# Editing an antibody Fv against a MoaD/ThiS family protein from Shimia

Target sequence: MVDVTLWSSMRRFADGQETVSVAGNTVGEVLQNLVTSYPGLEPVIEDGASLAVNGEYAGDSLQMEIKEGDEVFLLQRVRGG

Starting Fv: VH: EVQLQQSGAELVRPGALVKLSCKASGFTFRRSEVHWVKQRPEQGLELIGWIKPATGKTIYDPKFQDKASITADTSSNTAYLQLSSLTSEDTAVYYCARRTVLQKTYWGQGTTLTVSS VL: DIKMTQSPSSMSASLGESVTITCKASRDIYKSLSWYQQKPWKSPKTLIYYSNRLMDGVPSRFSGSGSGQDYSLTISSLESDDTATYYCLQGYGDLVTFGSGTKLELK

Co-folded model of the target and the binder:
Amino acid sequence: MVDVTLWSSMRRFADGQETVSVAGNTVGEVLQNLVTSYPGLEPVIEDGASLAVNGEYAGDSLQMEIKEGDEVFLLQRVRGG
Amino acid sequence: EVQLQQSGAELVRPGALVKLSCKASGFTFRRSEVHWVKQRPEQGLELIGWIKPATGKTIYDPKFQDKASITADTSSNTAYLQLSSLTSEDTAVYYCARRTVLQKTYWGQGTTLTVSS
Amino acid sequence: DIKMTQSPSSMSASLGESVTITCKASRDIYKSLSWYQQKPWKSPKTLIYYSNRLMDGVPSRFSGSGSGQDYSLTISSLESDDTATYYCLQGYGDLVTFGSGTKLELK
Repeated sequence: MVDVTLWSSMRRFADGQETVSVAGNTVGEVLQNLVTSYPGLEPVIEDGASLAVNGEYAGDSLQMEIKEGDEVFLLQRVRGG
Repeated sequence: EVQLQQSGAELVRPGALVKLSCKASGFTFRRSEVHWVKQRPEQGLELIGWIKPATGKTIYDPKFQDKASITADTSSNTAYLQLSSLTSEDTAVYYCARRTVLQKTYWGQGTTLTVSS
Repeated sequence: DIKMTQSPSSMSASLGESVTITCKASRDIYKSLSWYQQKPWKSPKTLIYYSNRLMDGVPSRFSGSGSGQDYSLTISSLESDDTATYYCLQGYGDLVTFGSGTKLELK
């Protein structure tokens, strides 16, 4: 349905896969379904990871739409400390 | 793991101002939304408003826009609810609740506010 | 403004029975619905989030279902400890809104 590319540090929660496929039409739905399929992602998502959709970082915008064929990444927020 | 500890019961006079606190423990305070909920005796739950601590963004239910002020201090992981011009209608239990991006909800223990002349 | 219509407002049931509480939203809330249990003099306890996901530590005899505008909480194998008021909440809109509550009493 929607292909989500994971940063390397997250792949251990998805059997080492670089890209996983989940259902969903919004950022919020995709995040929920990622956790359903890969429970190990839950702490990462709750700690600050979110989606980028076609280069636009969603942050906490759970209602941002996602369509089939969109380029979707799960990104960890990078911080200076 | 996340615990919400609310400040103690308050007994105040009409017309006064009170500031209630909600201290979170845990590393996700900045990500969460902190909601304040009012419950009058033997009545249901009603939202006052919420704050996103990372940005300071607040949204209020219109009924409380002139009554309540919600703030947060990320250095102490504490959210605050200030209520002004208190009347007997403000006598209630006030809950804080943390909602995560996955929509899990963690509730504080509640603070009883009594407005009495 | 998203209104939640919760029913019934109160009910009685026997130990071991199954009951269902419903909430209807005034618009599609895309499964952004939670269920809470509140006992007298205590804060609410989260049972279900995202329509059907069980909060950690909640017994599996509690289950949620629904999508779109129509949602339900089912409690199977009722125990005396289930005497409480149950609330739904929609979390889709900018402002969350609660159902009016369902008071459940065990006979």

The site centers on the target's helical stretches around Gln32 and Glu46, with nearby loops supplying Gly48 and Leu62. At the start, CDR-H3 lies against the helices, CDR-H1 reaches Gly48 and Ala49, and the light chain meets Gln32, Thr36 and Gln63.

Antibody residues are labeled heavy or light and numbered sequentially along each chain; all others belong to the target. Every structure and binding change here is a computational prediction, not an observation.

## Trial 1: light Y50D

Light Tyr50, in CDR-L2, packs against target Gln32. With Y50D, predicted binding is far below the starting design's. No reliable pose emerges. Aspartate removes the ring and brings negative charge near target Glu29, and either could be responsible.

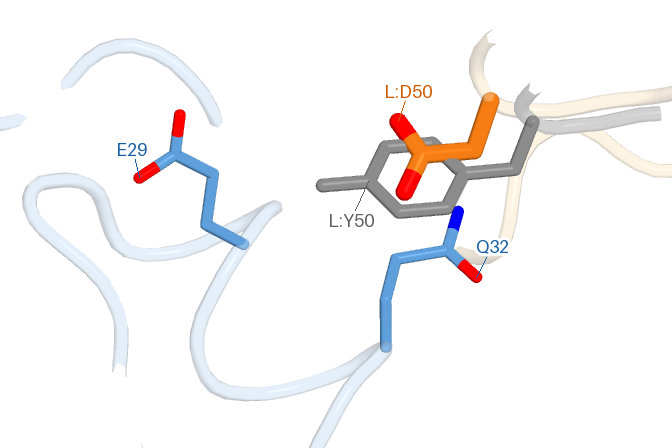
Light Y50D near target Glu29 and Gln32, with the old side chain gray, the new one orange and target residues blue. Only one of the repeated predictions is pictured each time, with dashes for its possible hydrogen bonds; some don't hold up in repeat predictions, and the text doesn't count them.

## Trial 2: heavy K104Y

Heavy Lys104, in CDR-H3, forms a salt bridge with target Glu42. My read on K104Y is a large loss in predicted affinity. The complex has no convincing arrangement, plausibly because a bulky, neutral ring cannot replace the charge pair.

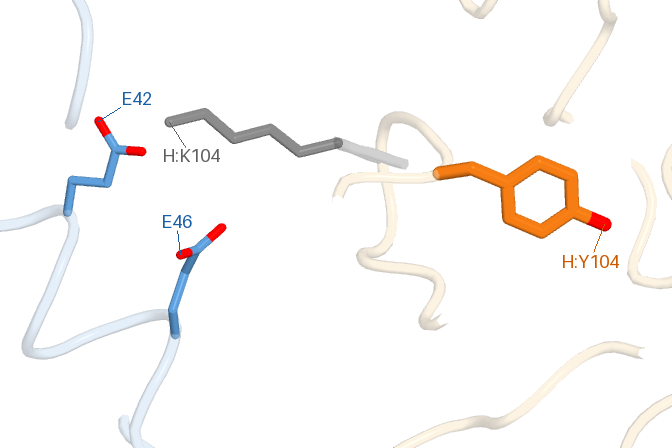
Heavy K104Y, laid onto the earlier design's pose, with target Glu42 and Glu46.

## Trial 3: heavy R31D

Heavy Arg31, in CDR-H1, packs on target Gly48 and hydrogen-bonds to the backbone of Gly48 and Ala49. R31D greatly loosens the modelled grip. Aspartate pairs with target Arg77 instead, while heavy Glu33 ends up near the like-charged Asp60. The new salt bridge apparently cannot make up for arginine's backbone bonds.

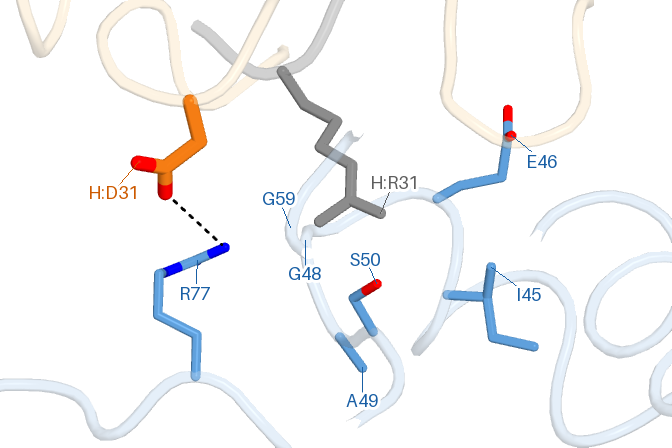
Heavy R31D with target Gly48, Ala49 and Arg77.

## Trial 4: light Y92V

Light Tyr92, in CDR-L3, packs on target Gln63 and makes a backbone hydrogen bond with it. Honestly, Y92V looks like an improvement in the prediction, and it becomes the best design so far.

Valine only grazes Gln63, but light Tyr30 now packs there and light Lys31 pairs with target Glu29. Heavy Arg31 trades its Gly48 backbone bond for one to Gly59, and CDR-H3 loses some contact with Glu46. The smaller side chain may let the Fv settle differently.

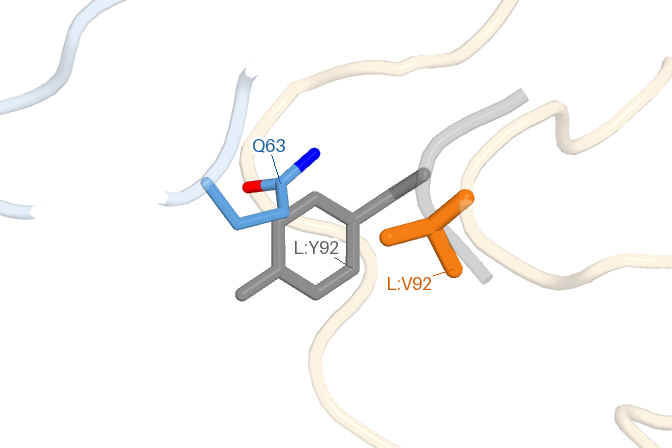
Light Y92V beside target Gln63.

## Trial 5: heavy R31L

With Y92V carried forward, heavy Arg31 bonds to the backbone of target Ile45, Ala49 and Gly59 and to Ser50. It also packs on Glu46 and Gly48 and pairs with Asp60. R31L hurts predicted binding. Leucine merely brushes Asp47 and Arg77, and the light Lys31 salt bridge disappears. A hydrocarbon side chain cannot donate hydrogen bonds, which likely explains the drop.

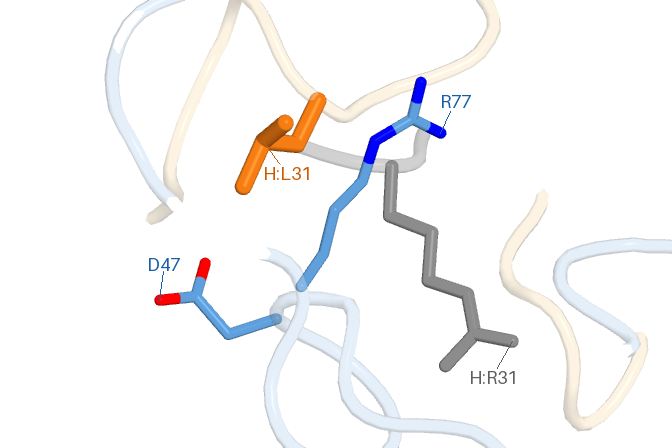
Heavy R31L with target Asp47 and Arg77, the old binder laid onto the new pose.

## Trial 6: heavy K52R

Heavy Lys52, in CDR-H2, makes a salt bridge with target Asp60. K52R brings a decline in computed affinity from the best design so far. Arginine keeps the bridge, but heavy Arg31 loses its Ile45 bond and Gly48 packing, and heavy Glu33 approaches Asp60. Perhaps the larger head group disturbs its neighbors.

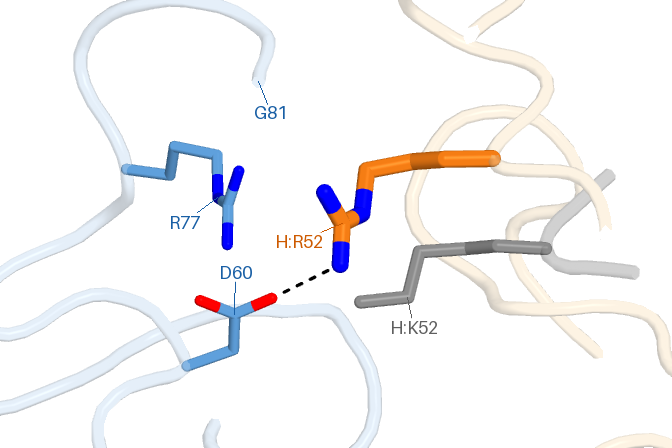
Heavy K52R with target Asp60, Arg77 and Gly81.

## Trial 7: light Y50D with Y92V in place

Light Tyr50 now rests on both target Glu29 and Gln32. Y50D sends predicted binding far below the best design so far. Again there is no dependable pose, suggesting that the trouble with aspartate persists across backgrounds.

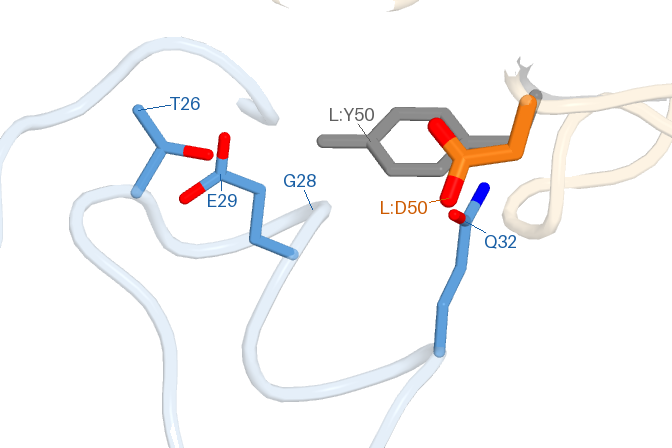
Light Y50D with target Thr26, Gly28, Glu29 and Gln32.

## Trial 8: heavy R98K

Heavy Arg98, at the base of CDR-H3, pairs with target Glu46. I read R98K as probably no real difference in modelled affinity, so arginine stays. Lysine has no consistent target contact, but heavy Thr100 and the backbone of heavy Arg31 pick up bonds to Glu46. They may compensate for the lost bridge.

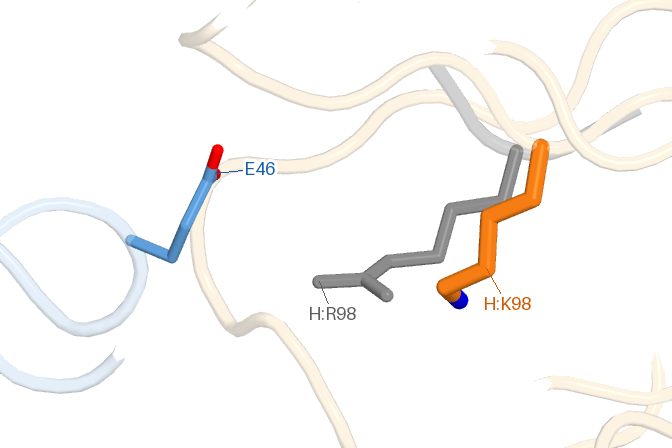
Heavy R98K beside target Glu46.

## Trial 9: heavy R31Y

Heavy Arg31 still holds its network, from the target's Ile45 backbone to Asp60. R31Y loosens the predicted grip sharply. Tyrosine hardly reaches Asp47, and a new bond from heavy Thr28 to that residue brings no rescue. A lone hydroxyl on a rigid ring seems a poor substitute for arginine's charge and multiple donors.

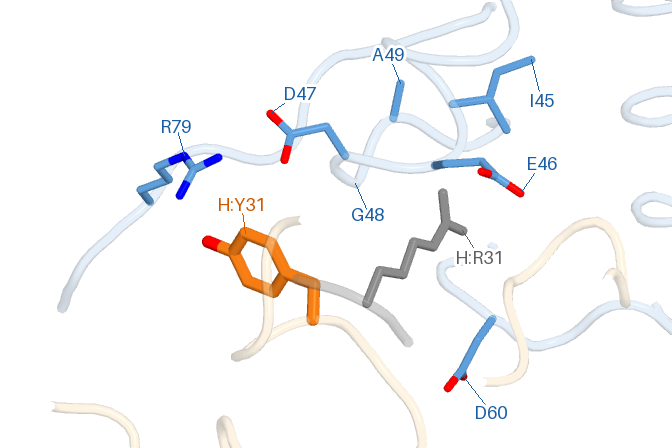
Heavy R31Y with target Ile45 through Ala49, Asp60 and Arg79.

## Trial 10: light Y50Q

Light Tyr50 lies against target Glu29 and Gln32. In the model, Y50Q looks like a big step backward. Glutamine just skims Gln32, and heavy Leu102 loses its backbone bond to Gln32 and its packing on Glu42. Since glutamine is neutral, charge alone cannot explain this position; the ring's broad face probably matters.

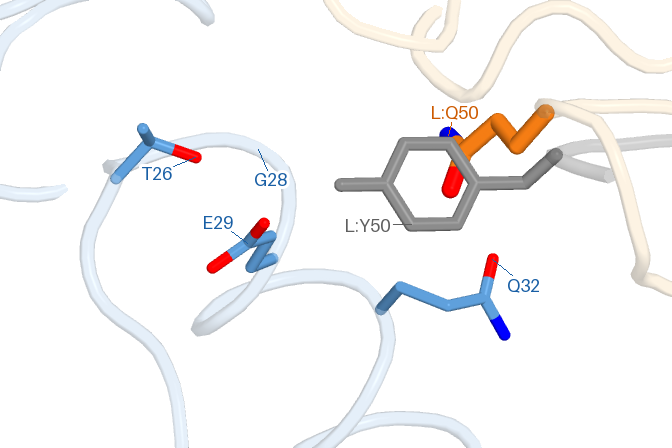
Light Y50Q with target Thr26, Gly28, Glu29 and Gln32.

## Trial 11: light Y49D

Light Tyr49, a framework residue beside CDR-L2, makes only glancing contact with target Gln32. Y49D badly hurts computed binding. No trustworthy pose results, and so small a contact does not explain that. The tyrosine may support neighboring loops, or the acidic site may repel aspartate.

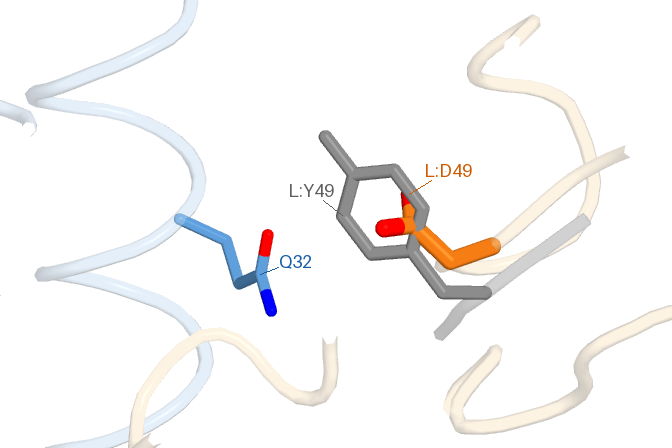
Light Y49D near target Gln32.

## Trial 12: heavy R31H

Heavy Arg31 links the target's backbone, Ser50 and Asp60. For R31H, predicted affinity falls below the best design so far. Histidine packs on Asp47 and Arg77 without recreating those links, and light Lys31 loses Glu29. Shorter and mostly neutral, it presumably lacks the same combination of reach and charge as the other replacements.

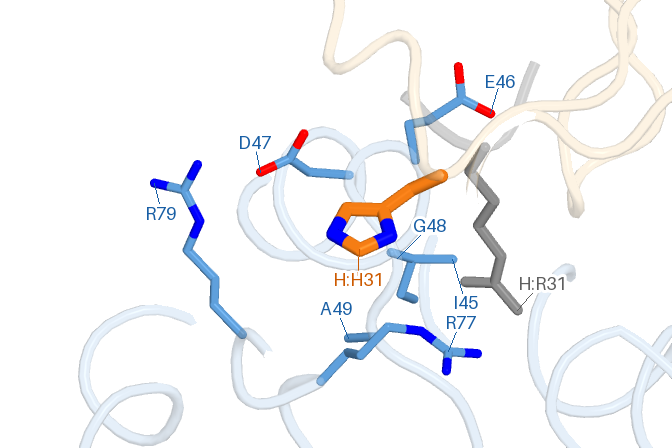
Heavy R31H with target Ile45 through Ala49, Arg77 and Arg79.

## Trial 13: heavy F29Y

Heavy Phe29, in CDR-H1, has no lasting contact with the target. F29Y raises predicted binding and joins Y92V in the best design so far.

Tyrosine packs on target Pro43 and Glu46. Heavy Thr100 and the backbones of heavy Val101 and Leu102 also gain hydrogen bonds to Glu46. The added hydroxyl makes no evident bond to the target, so it may act by favoring a different ring position.

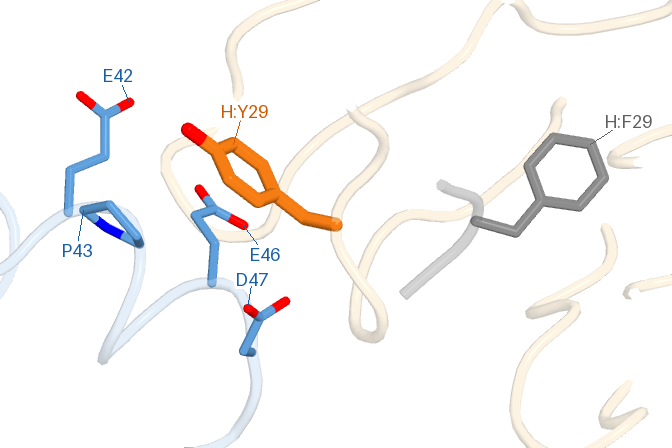
Heavy F29Y with target Glu42, Pro43, Glu46 and Asp47, the old binder laid onto the new pose.

## Trial 14: heavy V101F

Heavy Val101, in CDR-H3, now holds target Glu46 through a backbone hydrogen bond. My read on V101F is a gain in predicted affinity, and it is carried forward.

Phenylalanine keeps that bond and packs on target Ile45, Asp60 and Leu62, while heavy Leu102 gains packing on Ile45. The ring likely spans a partly hydrophobic patch that valine covers only intermittently.

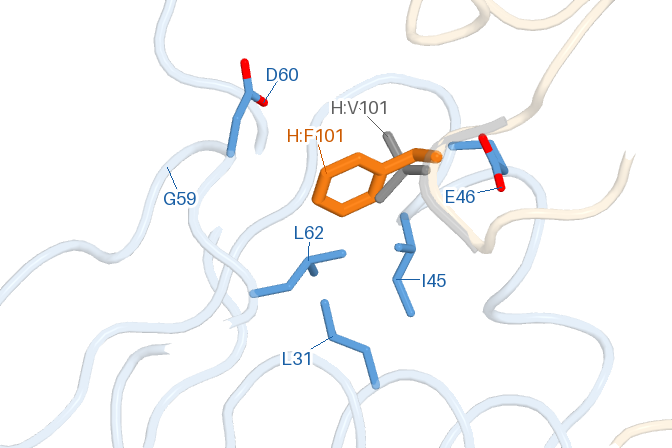
Heavy V101F with target Ile45, Glu46, Asp60 and Leu62.

## Trial 15: heavy Q103L

Heavy Gln103, in CDR-H3, is only just in touch with target Leu62. Q103L leaves the modelled grip about as it was and is not kept. Leucine is equally peripheral, and heavy Leu102 loses contact with target Leu31. Extra hydrophobicity probably offers little where it is not buried.

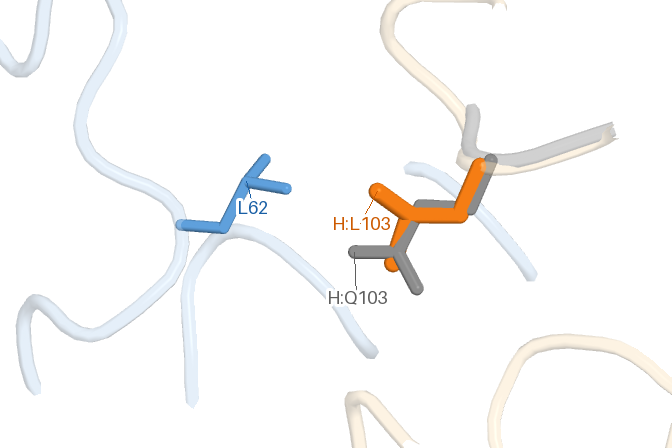
Heavy Q103L beside target Leu62.

## The resulting design

The overall best combines light Y92V, heavy F29Y and heavy V101F. It is predicted to bind far better than the start, with a confidently modelled interface.

Final Fv: VH: EVQLQQSGAELVRPGALVKLSCKASGFTYRRSEVHWVKQRPEQGLELIGWIKPATGKTIYDPKFQDKASITADTSSNTAYLQLSSLTSEDTAVYYCARRTFLQKTYWGQGTTLTVSS VL: DIKMTQSPSSMSASLGESVTITCKASRDIYKSLSWYQQKPWKSPKTLIYYSNRLMDGVPSRFSGSGSGQDYSLTISSLESDDTATYYCLQGVGDLVTFGSGTKLELK

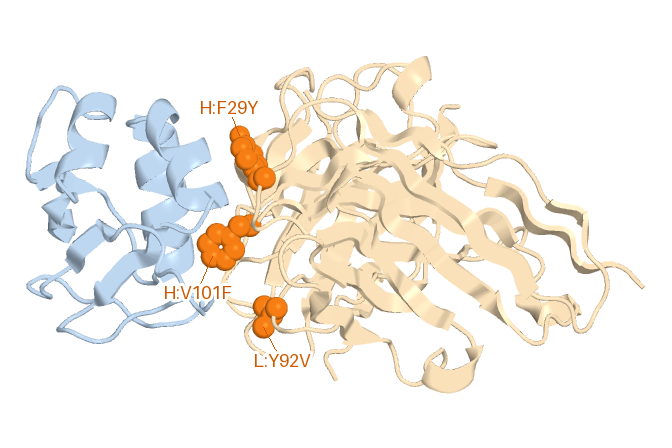
The whole final complex, with the target pale blue, the binder pale orange and side chains that differ from the start as orange spheres.

## What this target wants

The predictions favor positive, hydrogen-bonding side chains at the acidic and backbone-rich parts of the site. That means arginine at heavy 31, lysine at heavy 104 for target Glu42, and lysine over arginine at heavy 52 for Asp60.

They also favor aromatic packing: light Tyr50 on target Glu29 and Gln32, heavy Tyr29 on Pro43 and Glu46, and heavy Phe101 across Ile45 and Leu62. Heavy Leu102 sits centrally against both helices, though it is never varied. Light 92 does better with valine than tyrosine, while heavy 98 and 103 tolerate the replacements tried.

On these predictions, avoid aspartate at heavy 31 or light 49 and 50, and avoid trading the light Tyr50 ring for glutamine. Above all, preserve the heavy Arg31 network, which no replacement tried here matches.